User: The target is an archaeal KEOPS complex Pcc1-like subunit.

Target sequence: MAGALEANSTIELTFRNFETARIVHDSLKPEELLPKGTRVEVKINLRKNNLSLDINAKDTAALRATINSFLRWVAVARDMTKV

Starting antibody Fv: VH: QVQLVQSGAEVKKPGSSVKVSCKASGGTLNRHTIGWVRQAPGQGLEWVGSVIPFLDIINYARKFQGRVTITADKSSNIAYMELTSLRFEDTAVYYCARPPEIQDYGWELEPAYELEVWGQGTTVTVSS VL: QSALTQPPSASGSPGQSVTISCTGTYNDVGDMELVSWYQQHAGKVPKLMIFEVSKRPSGVPDRFSGSKSGNTASLTVSGLQAEDEADYYCSSFLLSSFRWVFGGGTKLTVL

Backbone model:
Amino acid sequence: MAGALEANSTIELTFRNFETARIVHDSLKPEELLPKGTRVEVKINLRKNNLSLDINAKDTAALRATINSFLRWVAVARDMTKV
Amino acid sequence: QVQLVQSGAEVKKPGSSVKVSCKASGGTLNRHTIGWVRQAPGQGLEWVGSVIPFLDIINYARKFQGRVTITADKSSNIAYMELTSLRFEDTAVYYCARPPEIQDYGWELEPAYELEVWGQGTTVTVSS
Amino acid sequence: QSALTQPPSASGSPGQSVTISCTGTYNDVGDMELVSWYQQHAGKVPKLMIFEVSKRPSGVPDRFSGSKSGNTASLTVSGLQAEDEADYYCSSFLLSSFRWVFGGGTKLTVL
Repeated sequence: MAGALEANSTIELTFRNFETARIVHDSLKPEELLPKGTRVEVKINLRKNNLSLDINAKDTAALRATINSFLRWVAVARDMTKV
Repeated sequence: QVQLVQSGAEVKKPGSSVKVSCKASGGTLNRHTIGWVRQAPGQGLEWVGSVIPFLDIINYARKFQGRVTITADKSSNIAYMELTSLRFEDTAVYYCARPPEIQDYGWELEPAYELEVWGQGTTVTVSS
Repeated sequence: QSALTQPPSASGSPGQSVTISCTGTYNDVGDMELVSWYQQHAGKVPKLMIFEVSKRPSGVPDRFSGSKSGNTASLTVSGLQAEDEADYYCSSFLLSSFRWVFGGGTKLTVL
């Protein structure tokens, strides 16, 4: 991976209902996503039905991997809520 | 062969609302991102928002935040886009479009982002 | 104004090559990694021609190619044919904001 400084993303997701958004947030808050061999910082904030995810990754590959793992965790959290 | 079939043309007055539907035929919407893209007469393509139905993840373009609602009904295989407080500038063809299926690799989900399948478009005309 | 800048028009003669540029105003490293190109004939729906900068969907001829240098993506149409006359749009999925953007479009004329 040549020359990349930092890759940043702010993802805002709207959930239909607040309880789902809260459960997803609570499930993800203690579990920061840190791909092996890559430094990634993730901050997760909840405001009503809106979950925001701030990702600071070393490069684009780490950013994409973090987003993809986050989406898996959303799927898991939703299965736990039976929605 | 999958097709995205959209609801028919609409003529609306300023200040009213429109709700456009997008139904998958010969395929499903559930495990795809469903994007909404509009095109005003003589103008280019503009992203409005998207939904990933099985994750219940919705994302809106900031220009439309507060005026647009995007939903999906997994059981009927239909996605919807509703735009409120219509203005003359909202006159456009509204498309739904779908990337390939989101890939499941166990510990991660990998979306695709190329809009490979497009609906036929829904013309919305805002006129007094 | 579009967030991706394309020339409003391009032209070439049959058999020649034409390159259409798409320049982003975004400076984040990931924001030009997921570039797609769409062809739209008058009155028709857009058709995907290139994705992920340089990949071709099945059924798109190899005379359509894509590349990127820095913050500029390019679509090259070689062996120009009359049916290539259309509007061409670039788009990018911006990993930095998790959203799509489209260029303003380029009208390609075959002389």

Advisor: All structures and binding outcomes here are computer predictions rather than measurements.

User: Numbering each chain sequentially, with H: and L: for the antibody and no prefix for the target, what do H:D104E and H:P111F do?

Advisor: Predicted affinity decreases, so the starting design remains the baseline. The longer H:Glu104 keeps the salt bridge to Arg72, and H:Phe111 rests against Leu71 as proline did. H:Leu109 adds a hydrogen bond to Asn68, but H:Phe54 and H:Gly106 lose their backbone hydrogen bonds to Arg78 and Arg72, which may outweigh it.

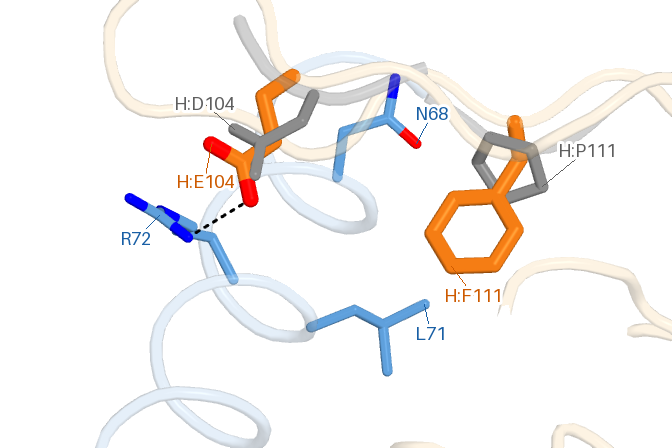
H:P111F and H:D104E near Asn68, Leu71 and Arg72, with old side chains gray, new ones orange and target residues blue. Throughout, dashed lines are the polar contacts of just the one model drawn; the text counts only contacts that most of the models share.

User: What about H:D56E with H:I58E?

Advisor: This candidate is a better predicted binder and becomes the baseline. H:Glu56 keeps the salt bridge to Arg78 and gives up the one to Arg16, pairing with that residue backbone to backbone. H:Glu58 preserves isoleucine's contacts with Thr14. Improved backbone pairing may help, though neither change is tested alone.

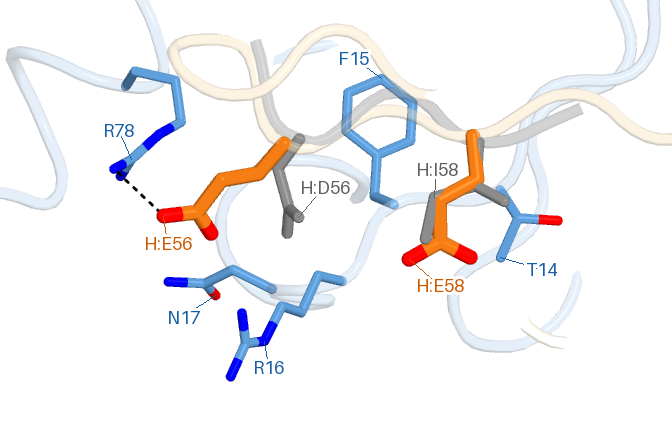
H:D56E and H:I58E near Thr14, Arg16 and Arg78.

User: And H:G106L, H:Y113W, L:D31E and L:L95F?

Advisor: Predicted affinity decreases sharply, and the baseline stays. In it, H:Gly106 hydrogen-bonds to Arg72, H:Tyr113 grazes Arg64, L:Asp31 bonds to Thr60, and L:Leu95 lies against Leu63, Arg64 and Ile67. All the replacements are larger, so crowding is plausible, but no reliable binding arrangement emerges to confirm it.

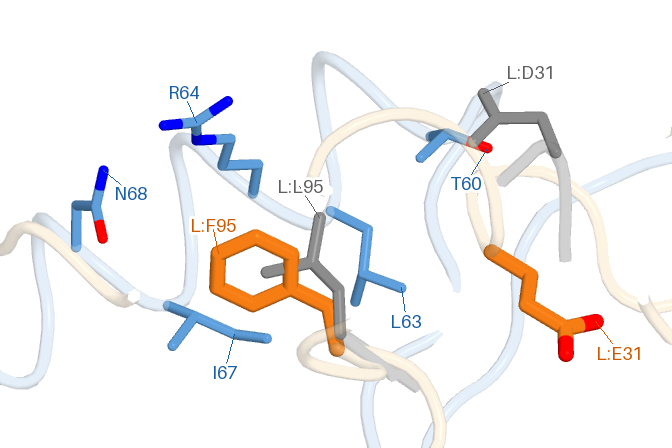
L:L95F and L:D31E near Thr60, Leu63, Arg64 and Ile67.

User: How do H:W107F and L:S97E fare?

Advisor: The candidate is expected to be a stronger binder, and both changes carry forward. The smaller ring of H:Phe107 brushes Ser69 as well as Arg72, while L:Glu97 shifts serine's faint contacts from Thr10 and Ile11 to Ser9 and Thr10. Such marginal contacts do not explain the gain.

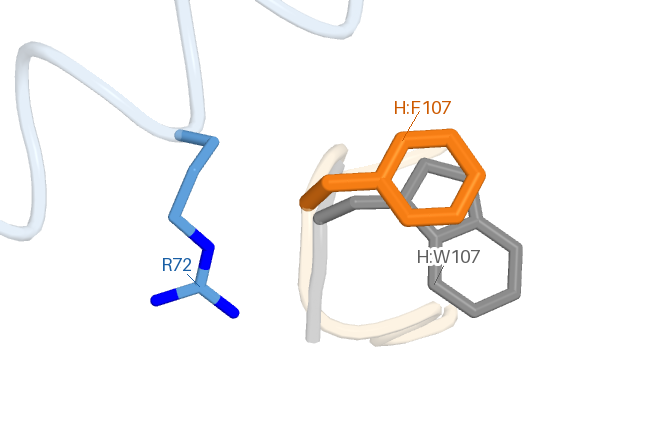
H:W107F beside Arg72.

User: What happens with H:G106F and H:L109F?

Advisor: They make a much poorer predicted binder and are dropped. H:Phe109 still covers Leu71 and Arg72 but lacks leucine's backbone pairing with Asn68. H:Phe106 loses glycine's bond to Arg72, and the H:Asp104 salt bridge goes too, suggesting that this loop, CDR-H3, shifts.

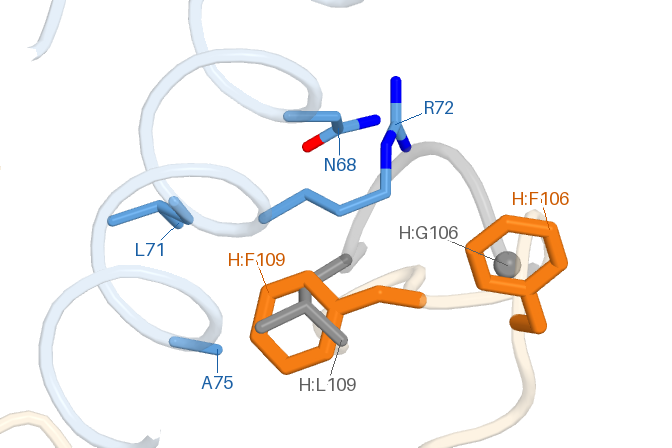
H:L109F and H:G106F near Asn68, Leu71, Arg72 and Ala75.

User: And H:F54Y with H:L109S?

Advisor: Predicted affinity decreases greatly, leaving the baseline in place. H:Tyr54 trades a backbone bond to Arg78 for contact with Ala75 and a hydrogen bond to Asp79. Small, polar H:Ser109 loses leucine's hold on Asn68, Leu71 and Arg72, which may be the greater cost.

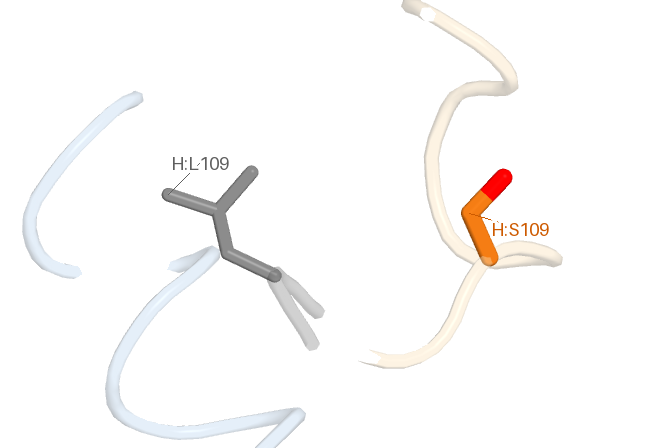
H:L109S, with the old binder overlaid on the new pose and no target residue near enough to draw.

User: What about H:L109P and L:L95P?

Advisor: This is expected to be a far weaker binder, so neither is kept. The leucines make backbone hydrogen bonds to Asn68 and Ser9, respectively. Proline lacks an amide hydrogen and restricts the backbone, so it could disturb both sites, although the new complex is too uncertain to interpret.

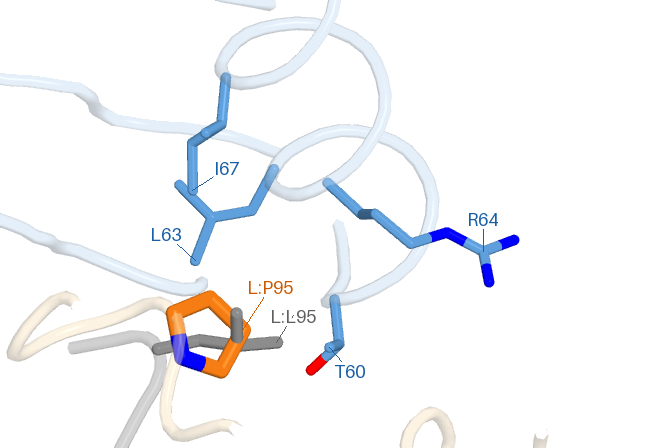
L:L95P near Thr60, Leu63, Arg64 and Ile67.

User: How does H:I57V with H:Y113R compare?

Advisor: It is a much poorer predicted binder, and the baseline holds. H:Val57 keeps Phe15 and adds Leu13, while H:Arg113 loses tyrosine's light touch on Arg64. Salt bridges to Arg64 and Arg72 vanish, as does the backbone pairing with Asn68, so the disturbance seems to spread along CDR-H3.

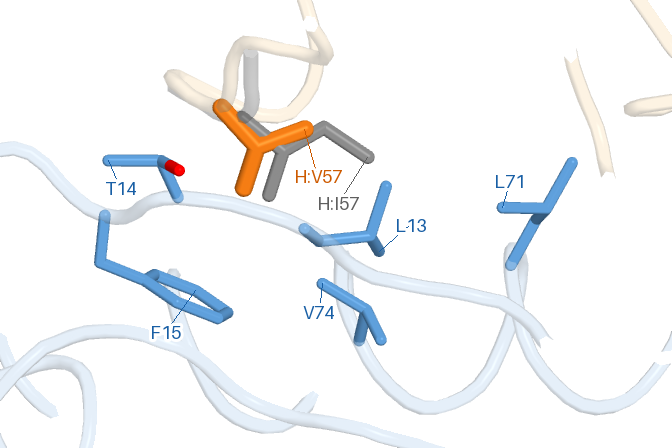
H:I57V near Leu13, Phe15, Leu71 and Val74.

User: What do H:G106Y and L:S96M give?

Advisor: They bring a large decrease in predicted affinity and are set aside. H:Tyr106 reaches Ala75 and Asp79 instead of bonding to Arg72, and H:Asp104 loses its salt bridge. L:Met96 exchanges serine's backbone pairing with Thr10 for contacts with Ser9. The new contacts apparently fail to compensate.

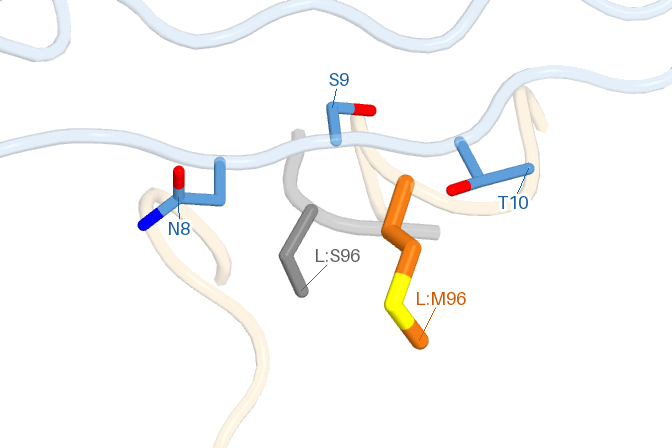
L:S96M near Asn8, Ser9 and Thr10.

User: And H:R31K, H:N59W, H:P100G and H:D104E?

Advisor: Predicted affinity increases, making this the baseline. H:Trp59 offers Leu13 a broader nonpolar face than asparagine did, and its neighbors gain contacts with Leu13 and Thr14. H:Glu104 lies along Arg72 while keeping the salt bridge, though H:Gly106 loses its bond there. The other changed positions have no stable target contact before or after. Closer packing may help, but no single change can take the credit.

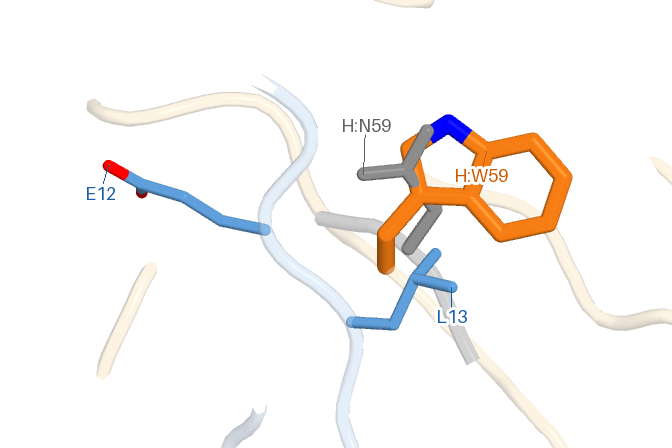
H:N59W beside Glu12 and Leu13.

User: What follows from H:Y113D and L:L95H?

Advisor: The candidate is expected to be a much weaker binder and is discarded. L:His95 keeps leucine's contacts with Ser9 and Arg64 and adds Ile67, while H:Asp113 no longer grazes Arg64. H:Glu108 leaves Asn68 and replaces H:Glu104 as Arg72's salt-bridge partner, hinting at an unfavorable loop rearrangement.

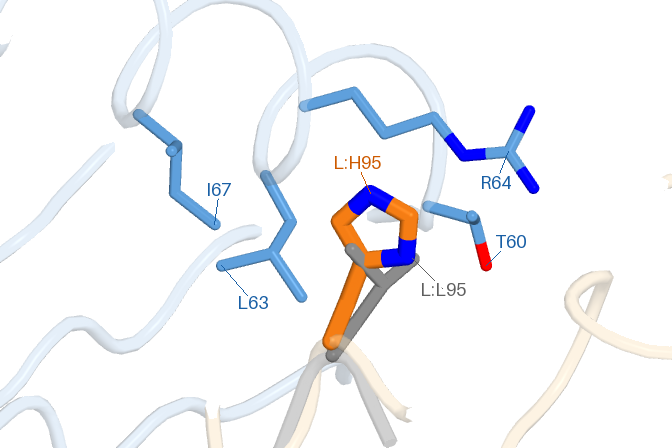
L:L95H near Thr60, Leu63, Arg64 and Ile67.

User: How about H:E104D with L:S96K?

Advisor: Predicted affinity is about the same, so the baseline stands. H:Asp104 retains the Arg72 salt bridge with less packing, and H:Gly106 regains its bond there. L:Lys96 pairs with Thr10 just as serine did, through the backbone, which may explain why such a different side chain is tolerated.

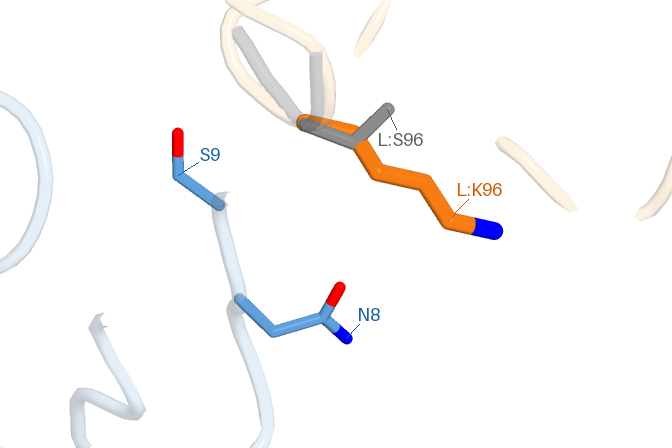
L:S96K beside Asn8 and Ser9.

User: What of H:L55N, H:I57V, H:G106A and H:L109Y?

Advisor: The result is a far poorer predicted binder, and none is retained. H:Asn55 adds hydrogen bonds but puts a polar group where leucine covered Leu71, Val74 and Ala75. H:Val57 exchanges Phe15 for Leu71 and Val74, H:Ala106 loses a faint contact with Arg72, and H:Tyr109 forfeits the backbone pairing with Asn68. Any of these could contribute.

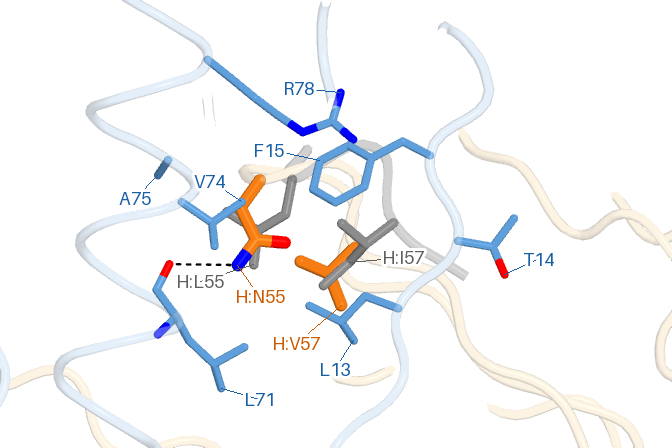
H:L55N and H:I57V near Leu13, Phe15, Leu71, Val74 and Ala75.

User: And H:W59L with L:V29I?

Advisor: Predicted affinity decreases steeply, so the baseline is unchanged. L:Ile29 settles against Leu5, Glu6, Ala7 and Thr60, a surface valine only skimmed. However, H:Leu59 scarcely reaches Leu13, and both the Arg16 backbone pairing and the H:Glu104 salt bridge disappear. Removing the large ring may loosen the heavy chain's fit.

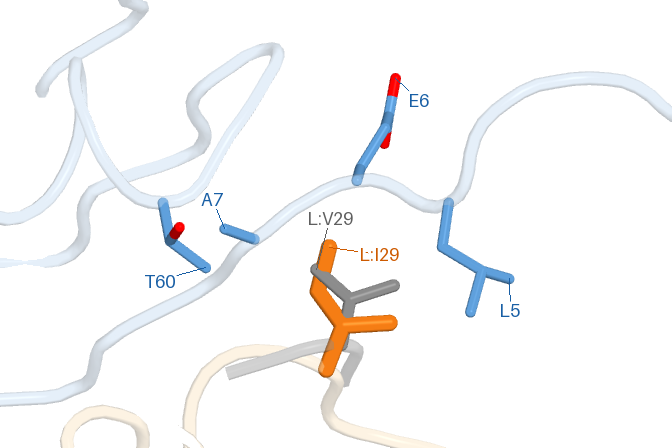
L:V29I near Leu5, Glu6, Ala7 and Thr60.

User: What do H:F54L, H:W59N, L:G30K and L:W100E do?

Advisor: This candidate is expected to be a far weaker binder and is not adopted. In the baseline, H:Phe54 bonds to Arg78, H:Trp59 covers Leu13, L:Gly30 brushes Thr60, and L:Trp100 has no lasting target contact. Losing aromatic side chains might undermine loop support, but the candidate cannot be placed reliably on the target, so the cause is unclear.

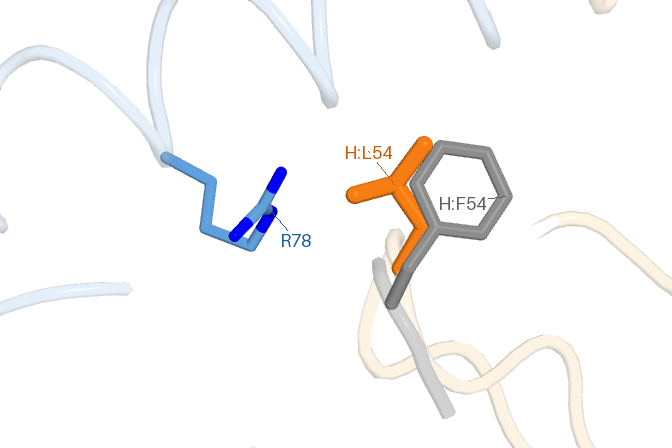
H:F54L beside Arg78.

User: Which design is best overall?

Advisor: It carries H:R31K, H:D56E, H:I58E, H:N59W, H:P100G, H:D104E, H:W107F and L:S97E. It is a far better predicted binder than the start, with a confidently modelled interface.

Its sequence: VH: QVQLVQSGAEVKKPGSSVKVSCKASGGTLNKHTIGWVRQAPGQGLEWVGSVIPFLEIEWYARKFQGRVTITADKSSNIAYMELTSLRFEDTAVYYCARPGEIQEYGFELEPAYELEVWGQGTTVTVSS VL: QSALTQPPSASGSPGQSVTISCTGTYNDVGDMELVSWYQQHAGKVPKLMIFEVSKRPSGVPDRFSGSKSGNTASLTVSGLQAEDEADYYCSSFLLSEFRWVFGGGTKLTVL

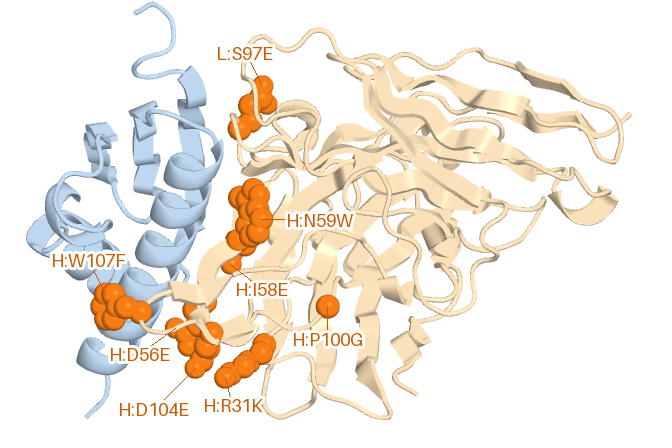
The final complex, with the target pale blue, the binder pale orange and side chains that differ from the start as orange spheres.

User: What does this target want from a binder?

Advisor: The predictions favor backbone pairing, from L:Ser96 to Thr10, H:Glu58 to Thr14, H:Glu56 to Arg16 and H:Leu109 to Asn68. Around those bonds they favor nonpolar side chains: H:Leu55, H:Leu109 and H:Pro111 on the helix at Leu71, H:Phe107 near Trp73 and Val76, and H:Ile57, H:Trp59 and L:Phe98 on the strand at Leu13. Opposite charges complete the fit, with either acid at H:104 facing Arg72, H:Glu110 facing Arg64 and L:Arg99 facing Glu12.

They disfavor enlarging H:Gly106 or replacing H:Leu109, H:Tyr113, L:Leu95 or H:Trp59, although these changes always come with others, so individual blame is uncertain. Above all, they favor preserving the backbone bonds and the salt bridge from H:104 to Arg72 over gaining new contacts at their expense.